How do you grip a surface made largely of greasy side chains, broken up by glycines, polar groups and a few positive charges? A binder has to cover the hydrocarbon while leaving the polar atoms a partner or access to water. That is the problem at this site on carbon monoxide dehydrogenase from Bacteroidota.

The target sequence, possibly one domain of the enzyme: MELTGSHVLQAPVQKIWDLILNPEFLAKVTPGISRLEQESGDLYKAIAEIKIGPVHGKFEGSAELTDKVEHESFVLKVTQNSKIGNVEADIKMLMKPTENNETELSFDGVANMSGLLARTGNRVMSGVANTLTKQFFSNFEKELQNH

The starting design, an 88-residue minibinder with three helices: DVAVVLFLFNFNLFLDLAYEYYKKLKKENRRKGAGSSTIRRIVRSPMRDFFSEFFDNFKFFRDDDIVDDILFELEEFAEEEEEEEELQ

Modelled complex:
Amino acid sequence: MELTGSHVLQAPVQKIWDLILNPEFLAKVTPGISRLEQESGDLYKAIAEIKIGPVHGKFEGSAELTDKVEHESFVLKVTQNSKIGNVEADIKMLMKPTENNETELSFDGVANMSGLLARTGNRVMSGVANTLTKQFFSNFEKELQNH
Amino acid sequence: DVAVVLFLFNFNLFLDLAYEYYKKLKKENRRKGAGSSTIRRIVRSPMRDFFSEFFDNFKFFRDDDIVDDILFELEEFAEEEEEEEELQ
Repeated sequence: MELTGSHVLQAPVQKIWDLILNPEFLAKVTPGISRLEQESGDLYKAIAEIKIGPVHGKFEGSAELTDKVEHESFVLKVTQNSKIGNVEADIKMLMKPTENNETELSFDGVANMSGLLARTGNRVMSGVANTLTKQFFSNFEKELQNH
Repeated sequence: DVAVVLFLFNFNLFLDLAYEYYKKLKKENRRKGAGSSTIRRIVRSPMRDFFSEFFDNFKFFRDDDIVDDILFELEEFAEEEEEEEELQ
């Protein structure tokens, strides 16, 4: 699954860099994530919780920041394994200063899936990917105003 | 997009919970002596509600065709798992 896009954010690169590497900020702007816990250095545990009628679940995934070039780029590596499916993704994030002290944030990556997740993942994304991206950047801009 | 990847985390968790819920519903209805195709029909409505609530929690515009397509794949996955168990 190819993961690409870009958005212009109304803040300088230094501010965007500091916020996007802050686990509390990132969890707050990302739909469906309860929290990100730093385990060591640039390794994080991502925690998701689901409550649907009588069913409850809590899952953990791994997120790692690699290849950081300060105020410019990094690679986010994400993994989750379950009995019915696995996901593994590598996303390069790139920040470019633009006119008016703004930042173009772009991303380019690939997600690999297995099991039931592979059989359903592209179908679900065909219906929700645009909304997810809009929600993320809308939340990002809103939280920028609070910092 | 980080949001897309982290949504896939939630969706994978959801699929795991949905699979276990589907198996539980099938087991409960199997005790009533119903055939396999009858059980699949009976459990489809509560499974649809389960999927729809997941999409509602994310404030997505509900698309019943997407829900039905995903539920179909879950049903086929479960049938394949049962067939493998019976051969052992």

Every complex here is a model, and every outcome is a prediction drawn from it rather than a measurement. Each step swaps binder residues in the baseline, the best design so far.

Q: Judge the F50Y variant: does binding drop?

A: Yes, it is predicted to drop. On the binder's second helix, either ring rests against target Ile52 and Val55. The added hydroxyl may suit these oily neighbors poorly, though binder Leu13 and Asp16 also lose contacts.

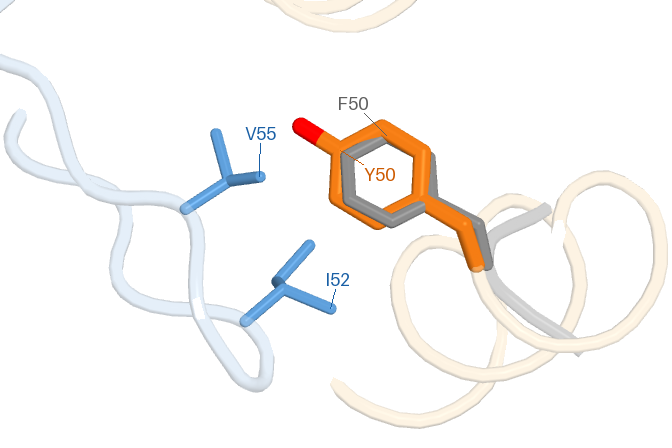
F50Y beside target Ile52 and Val55, with the old side chain gray, the new one orange and target residues blue. These views use one predicted model apiece and draw its polar contacts as dashes; the text follows the consensus of the predictions, so the two can differ.

Q: Do F9T, I66W and D69E together bind more tightly or more loosely than the baseline?

A: More loosely, the model says. In the first helix, Phe9 reaches target Ala46, Gly61 and Val78, all of which the small threonine gives up. On the third helix, Trp66 covers more target surface and Glu69 keeps the salt bridge to target Arg123. Lost packing at position 9 is a plausible cause, but it isn't isolated.

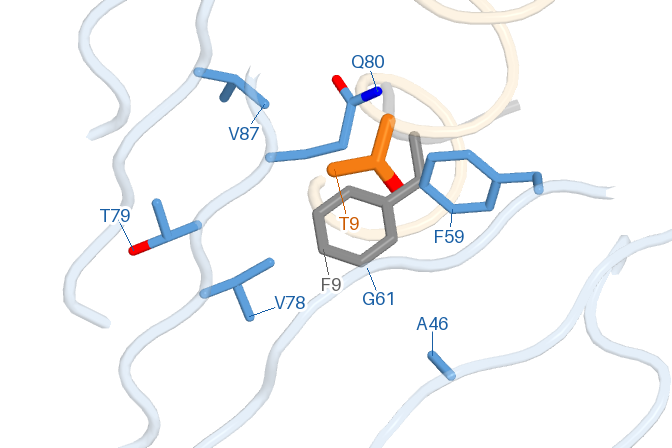
F9T with target Ala46, Gly61, Val78, Gln80 and Val87.

Q: Would V4E make the binder worse or better?

A: Better, by prediction, and it joins the baseline. Like valine, this first-helix glutamate touches target Leu3 and Met125. Its carbon stem may do the packing while its charge reaches water, but the contacts don't really explain the gain.

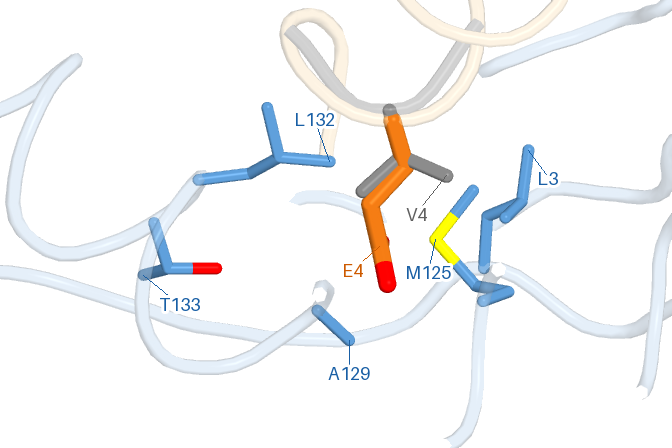
V4E near target Leu3 and Met125.

Q: Take D1I, F60N and E80W together: does binding drop?

A: Yes, the predicted drop is large, with no reliable bound arrangement to inspect. In the baseline, Asp1 hydrogen-bonds to target Thr133, the loop residue Phe60 covers target Val128, Thr131 and Leu132, and Glu80 pairs with target Arg119. Each swap removes the chemistry behind one of these interactions, so any could be responsible.

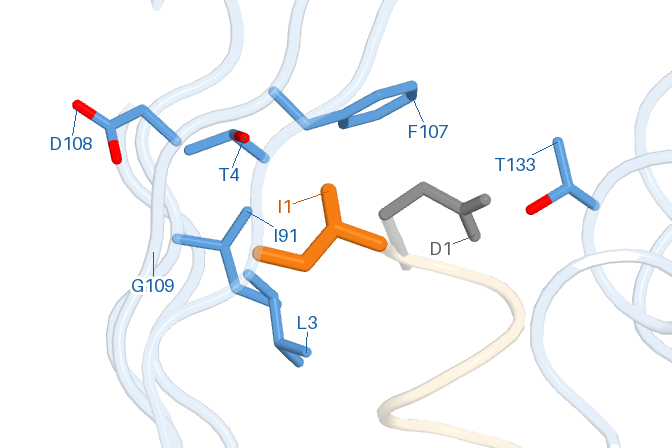
D1I with target Leu3, Phe107 and Thr133.

Q: Is the L13Y variant tighter or looser than the baseline?

A: Neither; it is expected to bind about as well. Midway along the first helix, tyrosine keeps leucine's contacts with target Ile50 and Gly57 through Phe59, trading Glu49 for a hydrogen bond to the Lys58 backbone. A ring fits, but the baseline keeps leucine.

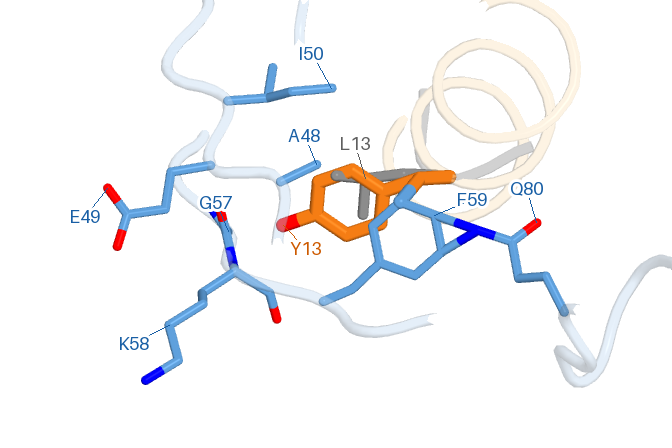
L13Y with target Ile50, Gly57, Lys58 and Phe59.

Q: Would V2I, F50L and F54M leave the binder worse or better?

A: Better in the model, so all three carry forward. The longer Ile2 adds target Phe136 to its contacts with Leu76 and Phe107. On the second helix, Leu50 picks up target Pro54, while Met54 keeps target Ile52 but releases Ile50, which binder Phe14 now touches. A snugger hydrophobic fit may explain the shared gain.

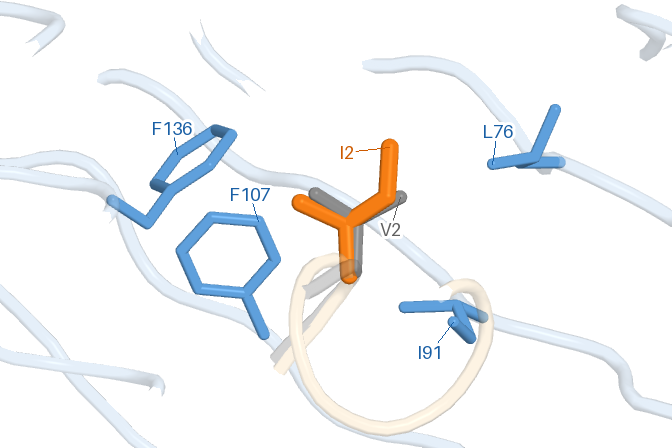
V2I among target Leu76, Ile91, Phe107 and Phe136.

Q: Judge F9L: does binding fall?

A: No, the prediction holds steady. Leucine keeps target Val78 and Gln80, but loses Ala46, Gly61 and the backbone hydrogen bond to Gln80. The ring therefore looks dispensable when a sizable hydrophobe replaces it, although Phe9 stays in the baseline.

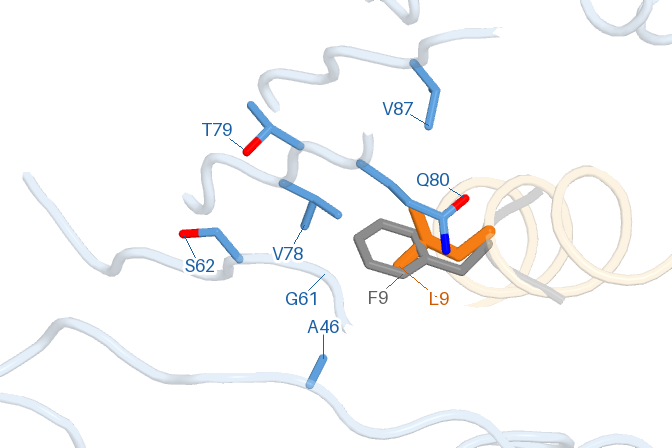
F9L with target Ala46, Gly61, Val78 and Gln80.

Q: Does I70L tighten or loosen binding?

A: Neither, as computed, and Ile70 stays. Both isomers sit on the third helix against target Thr120 and Val124. Leucine adds target Arg123, while binder Leu74 loses target Leu116, so small gains and losses may cancel.

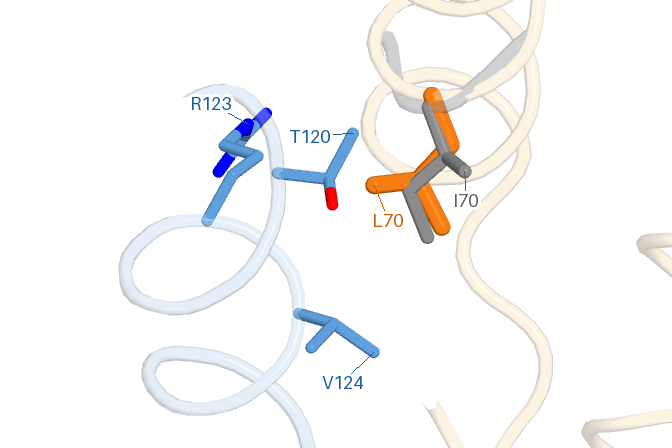
I70L beside target Thr120, Arg123 and Val124.

Q: Would A3S, F9Y and L15M be a change for the worse or the better?

A: For the worse, by prediction. Tyr9 adds hydrogen bonds to the backbone of target Ala46 and Gly61, but Ser3 loses target Leu132 and Met15 loses target Leu117. Burying a hydroxyl costs it its water, so the new bonds may not offset the lost packing. No single swap can be blamed.

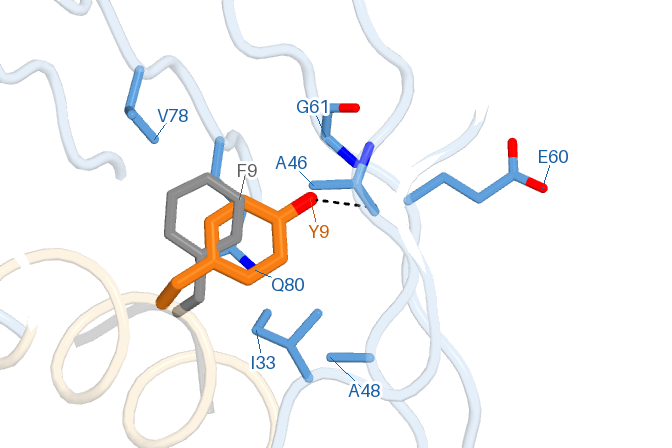
F9Y with target Ile33, Ala46, Gly61 and Gln80.

Q: Consider N12R, L50E and F77Y: does binding drop?

A: Yes, modeled binding drops sharply. Arg12 keeps a hydrogen bond to target Gln80 but loses asparagine's bond to the Gly85 backbone. Glu50 bonds to the target's Gly53 backbone while leaving Pro54 and Val55, and Tyr77 keeps the old ring's contacts. New charges beside hydrophobic residues are a likely cost.

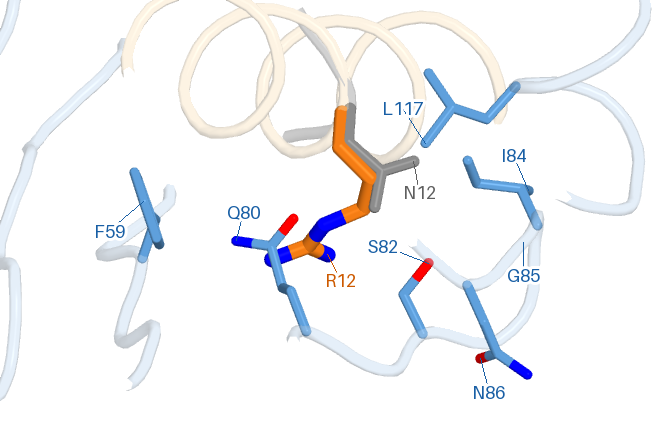
N12R with target Gln80, Ser82, Ile84, Gly85 and Leu117.

Q: Does L50I bind more tightly or more loosely than the baseline?

A: Neither; predicted binding is about the same, and leucine remains. Isoleucine touches only target Pro54, giving up Ile52 and Val55. Staying nonpolar may matter more here than the exact contacts.

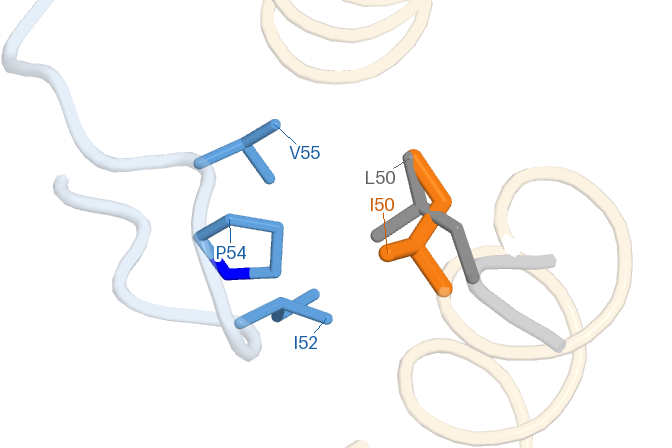
L50I near target Ile52, Pro54 and Val55.

Q: Would L50I combined with F55L and I66V be worse or better?

A: Worse, the model says. Leu55 loses phenylalanine's light touch on target Val128, Val66 still meets target Arg123, and binder Phe58 loses its backbone hydrogen bond to target Gln135. Since L50I alone makes little difference, suspicion falls on the two smaller side chains or on the combination.

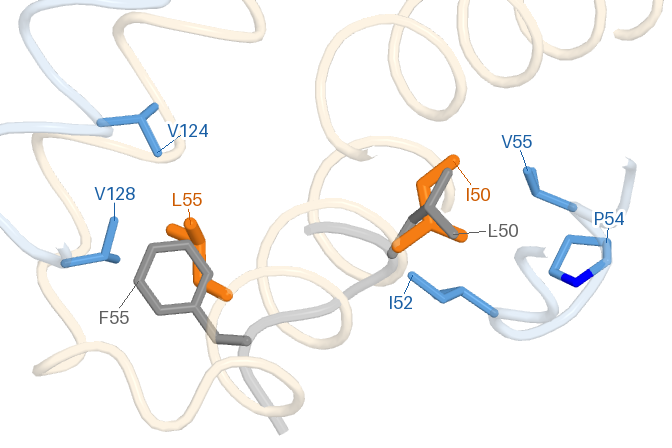
L50I and F55L with target Ile52, Pro54, Val55, Val124 and Val128.

Q: Judge L6F, L13F and D16E together: does binding drop?

A: No, it is predicted to climb, and these first-helix swaps enter the baseline. Phe6 adds target Val78 to Thr30 and Ile33. Phe13 keeps target Ile50 and Gly57 through Phe59, and the longer Glu16 hydrogen-bonds to the target's Lys83 backbone, although binder Glu20 loses its salt bridge to that lysine. Fuller packing and the new bond may both help.

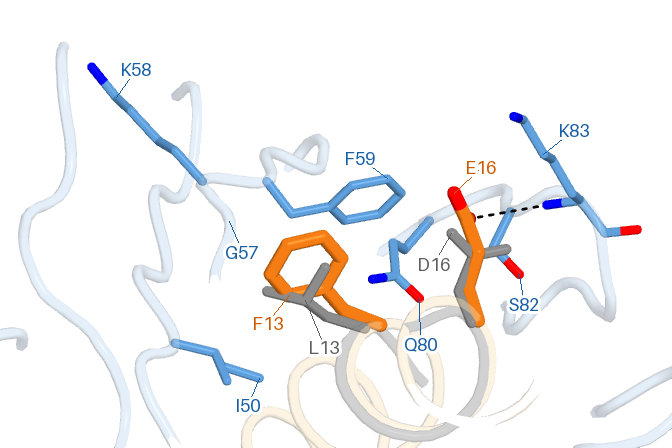
L13F and D16E with target Ile50, Phe59, Ser82 and Lys83.

Q: Do V5I, F7I and Y21T bind more tightly or more loosely than the baseline?

A: Far more loosely, by prediction. Ile5 adds target Leu3, but Ile7 leaves target Val124 and Val128, and Thr21 loses target Pro54 and only grazes Val55. Removing rings near both ends of the first helix probably leaves hydrophobic surface uncovered.

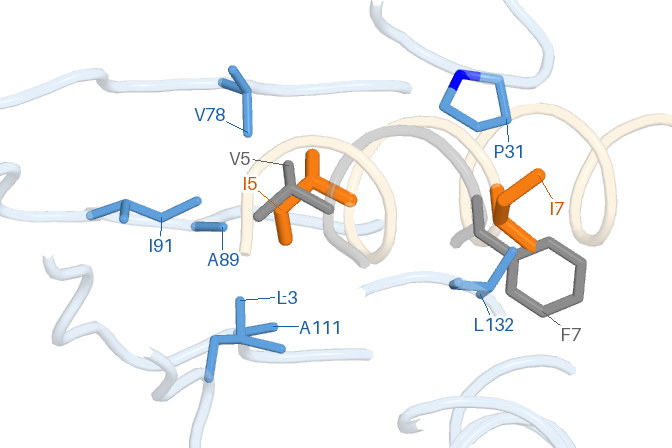
V5I and F7I with target Leu3, Pro31, Val78 and Leu132.

Q: Would N12Q, L15Q and E73W make things worse or better?

A: Worse, as modeled. Gln12 loses the hydrogen bonds to target Gln80 and Ser82. Gln15 gains one to target Thr120 but leaves Ile84 and Leu117. Trp73 cannot form a salt bridge with target Arg119, and binder Glu80 loses its bridge too. Any of these losses could contribute.

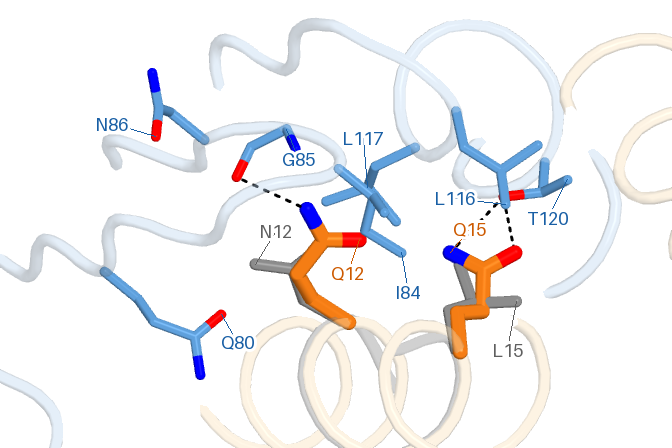
N12Q and L15Q with target Gln80, Gly85, Leu116, Leu117 and Thr120.

Q: Judge V5I, N12S and Y21I: does binding drop?

A: Yes, it is expected to drop. Ile5 again adds target Leu3. Ser12 still bonds to target Gln80 and Ser82 but loses the Gly85 backbone, and Ile21 only brushes target Pro54 and Val55. The shorter reach at positions 12 and 21 may be the cost, though V5I isn't cleared.

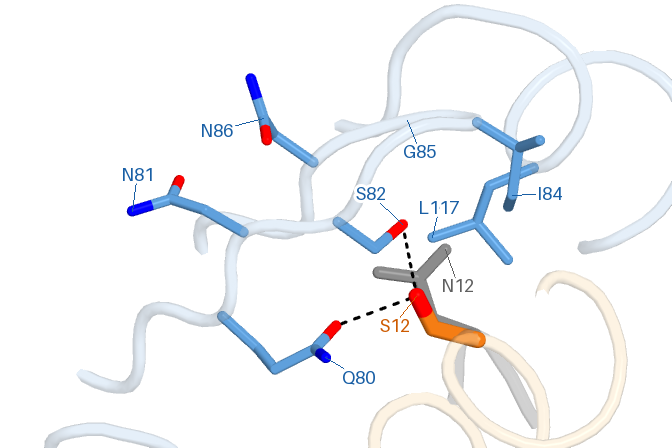
N12S with target Gln80, Ser82, Gly85 and Leu117.

The best design overall carries V2I, V4E, L6F, L13F, D16E, F50L and F54M. It is predicted to bind far better than the start, with a confidently modeled interface.

Its sequence: DIAEVFFLFNFNFFLELAYEYYKKLKKENRRKGAGSSTIRRIVRSPMRDLFSEMFDNFKFFRDDDIVDDILFELEEFAEEEEEEEELQ

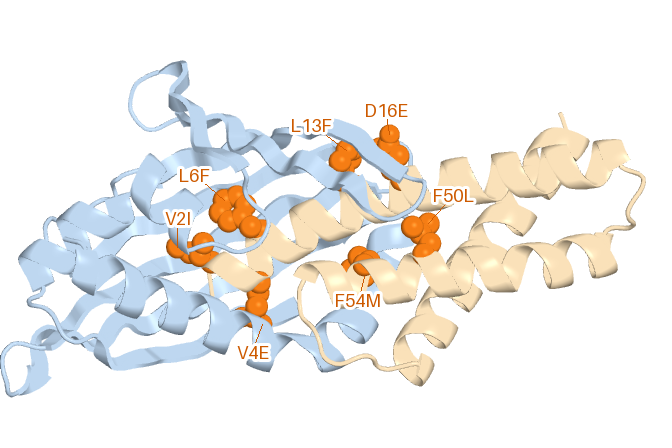
The final complex, with the target pale blue, the binder pale orange and side chains that differ from the start as orange spheres.

So what does this target want? The predictions favor a first helix that carries most of the interface, with hydrophobes at binder positions 2, 6, 7, 9, 13 and 15 and a ring at 21. Position 9 accepts phenylalanine or leucine, and 13 accepts leucine or a ring. Among these, the favored polar residues are Glu4, Asn12 bonding to target Gln80, Ser82 and Gly85, and Glu16 reaching the target's Lys83 backbone.

Beyond that helix, they favor leucine or isoleucine at 50 and 70, phenylalanine at 55 and 60, and acids at 69, 73 and 80 facing target Arg123 and Arg119. They disfavor a polar group at 50, replacing Asn12, shrinking the rings at 7 and 21, and trading hydrophobic cover for an extra hydrogen bond. Most of these preferences come from grouped swaps, so they are less certain for any one position.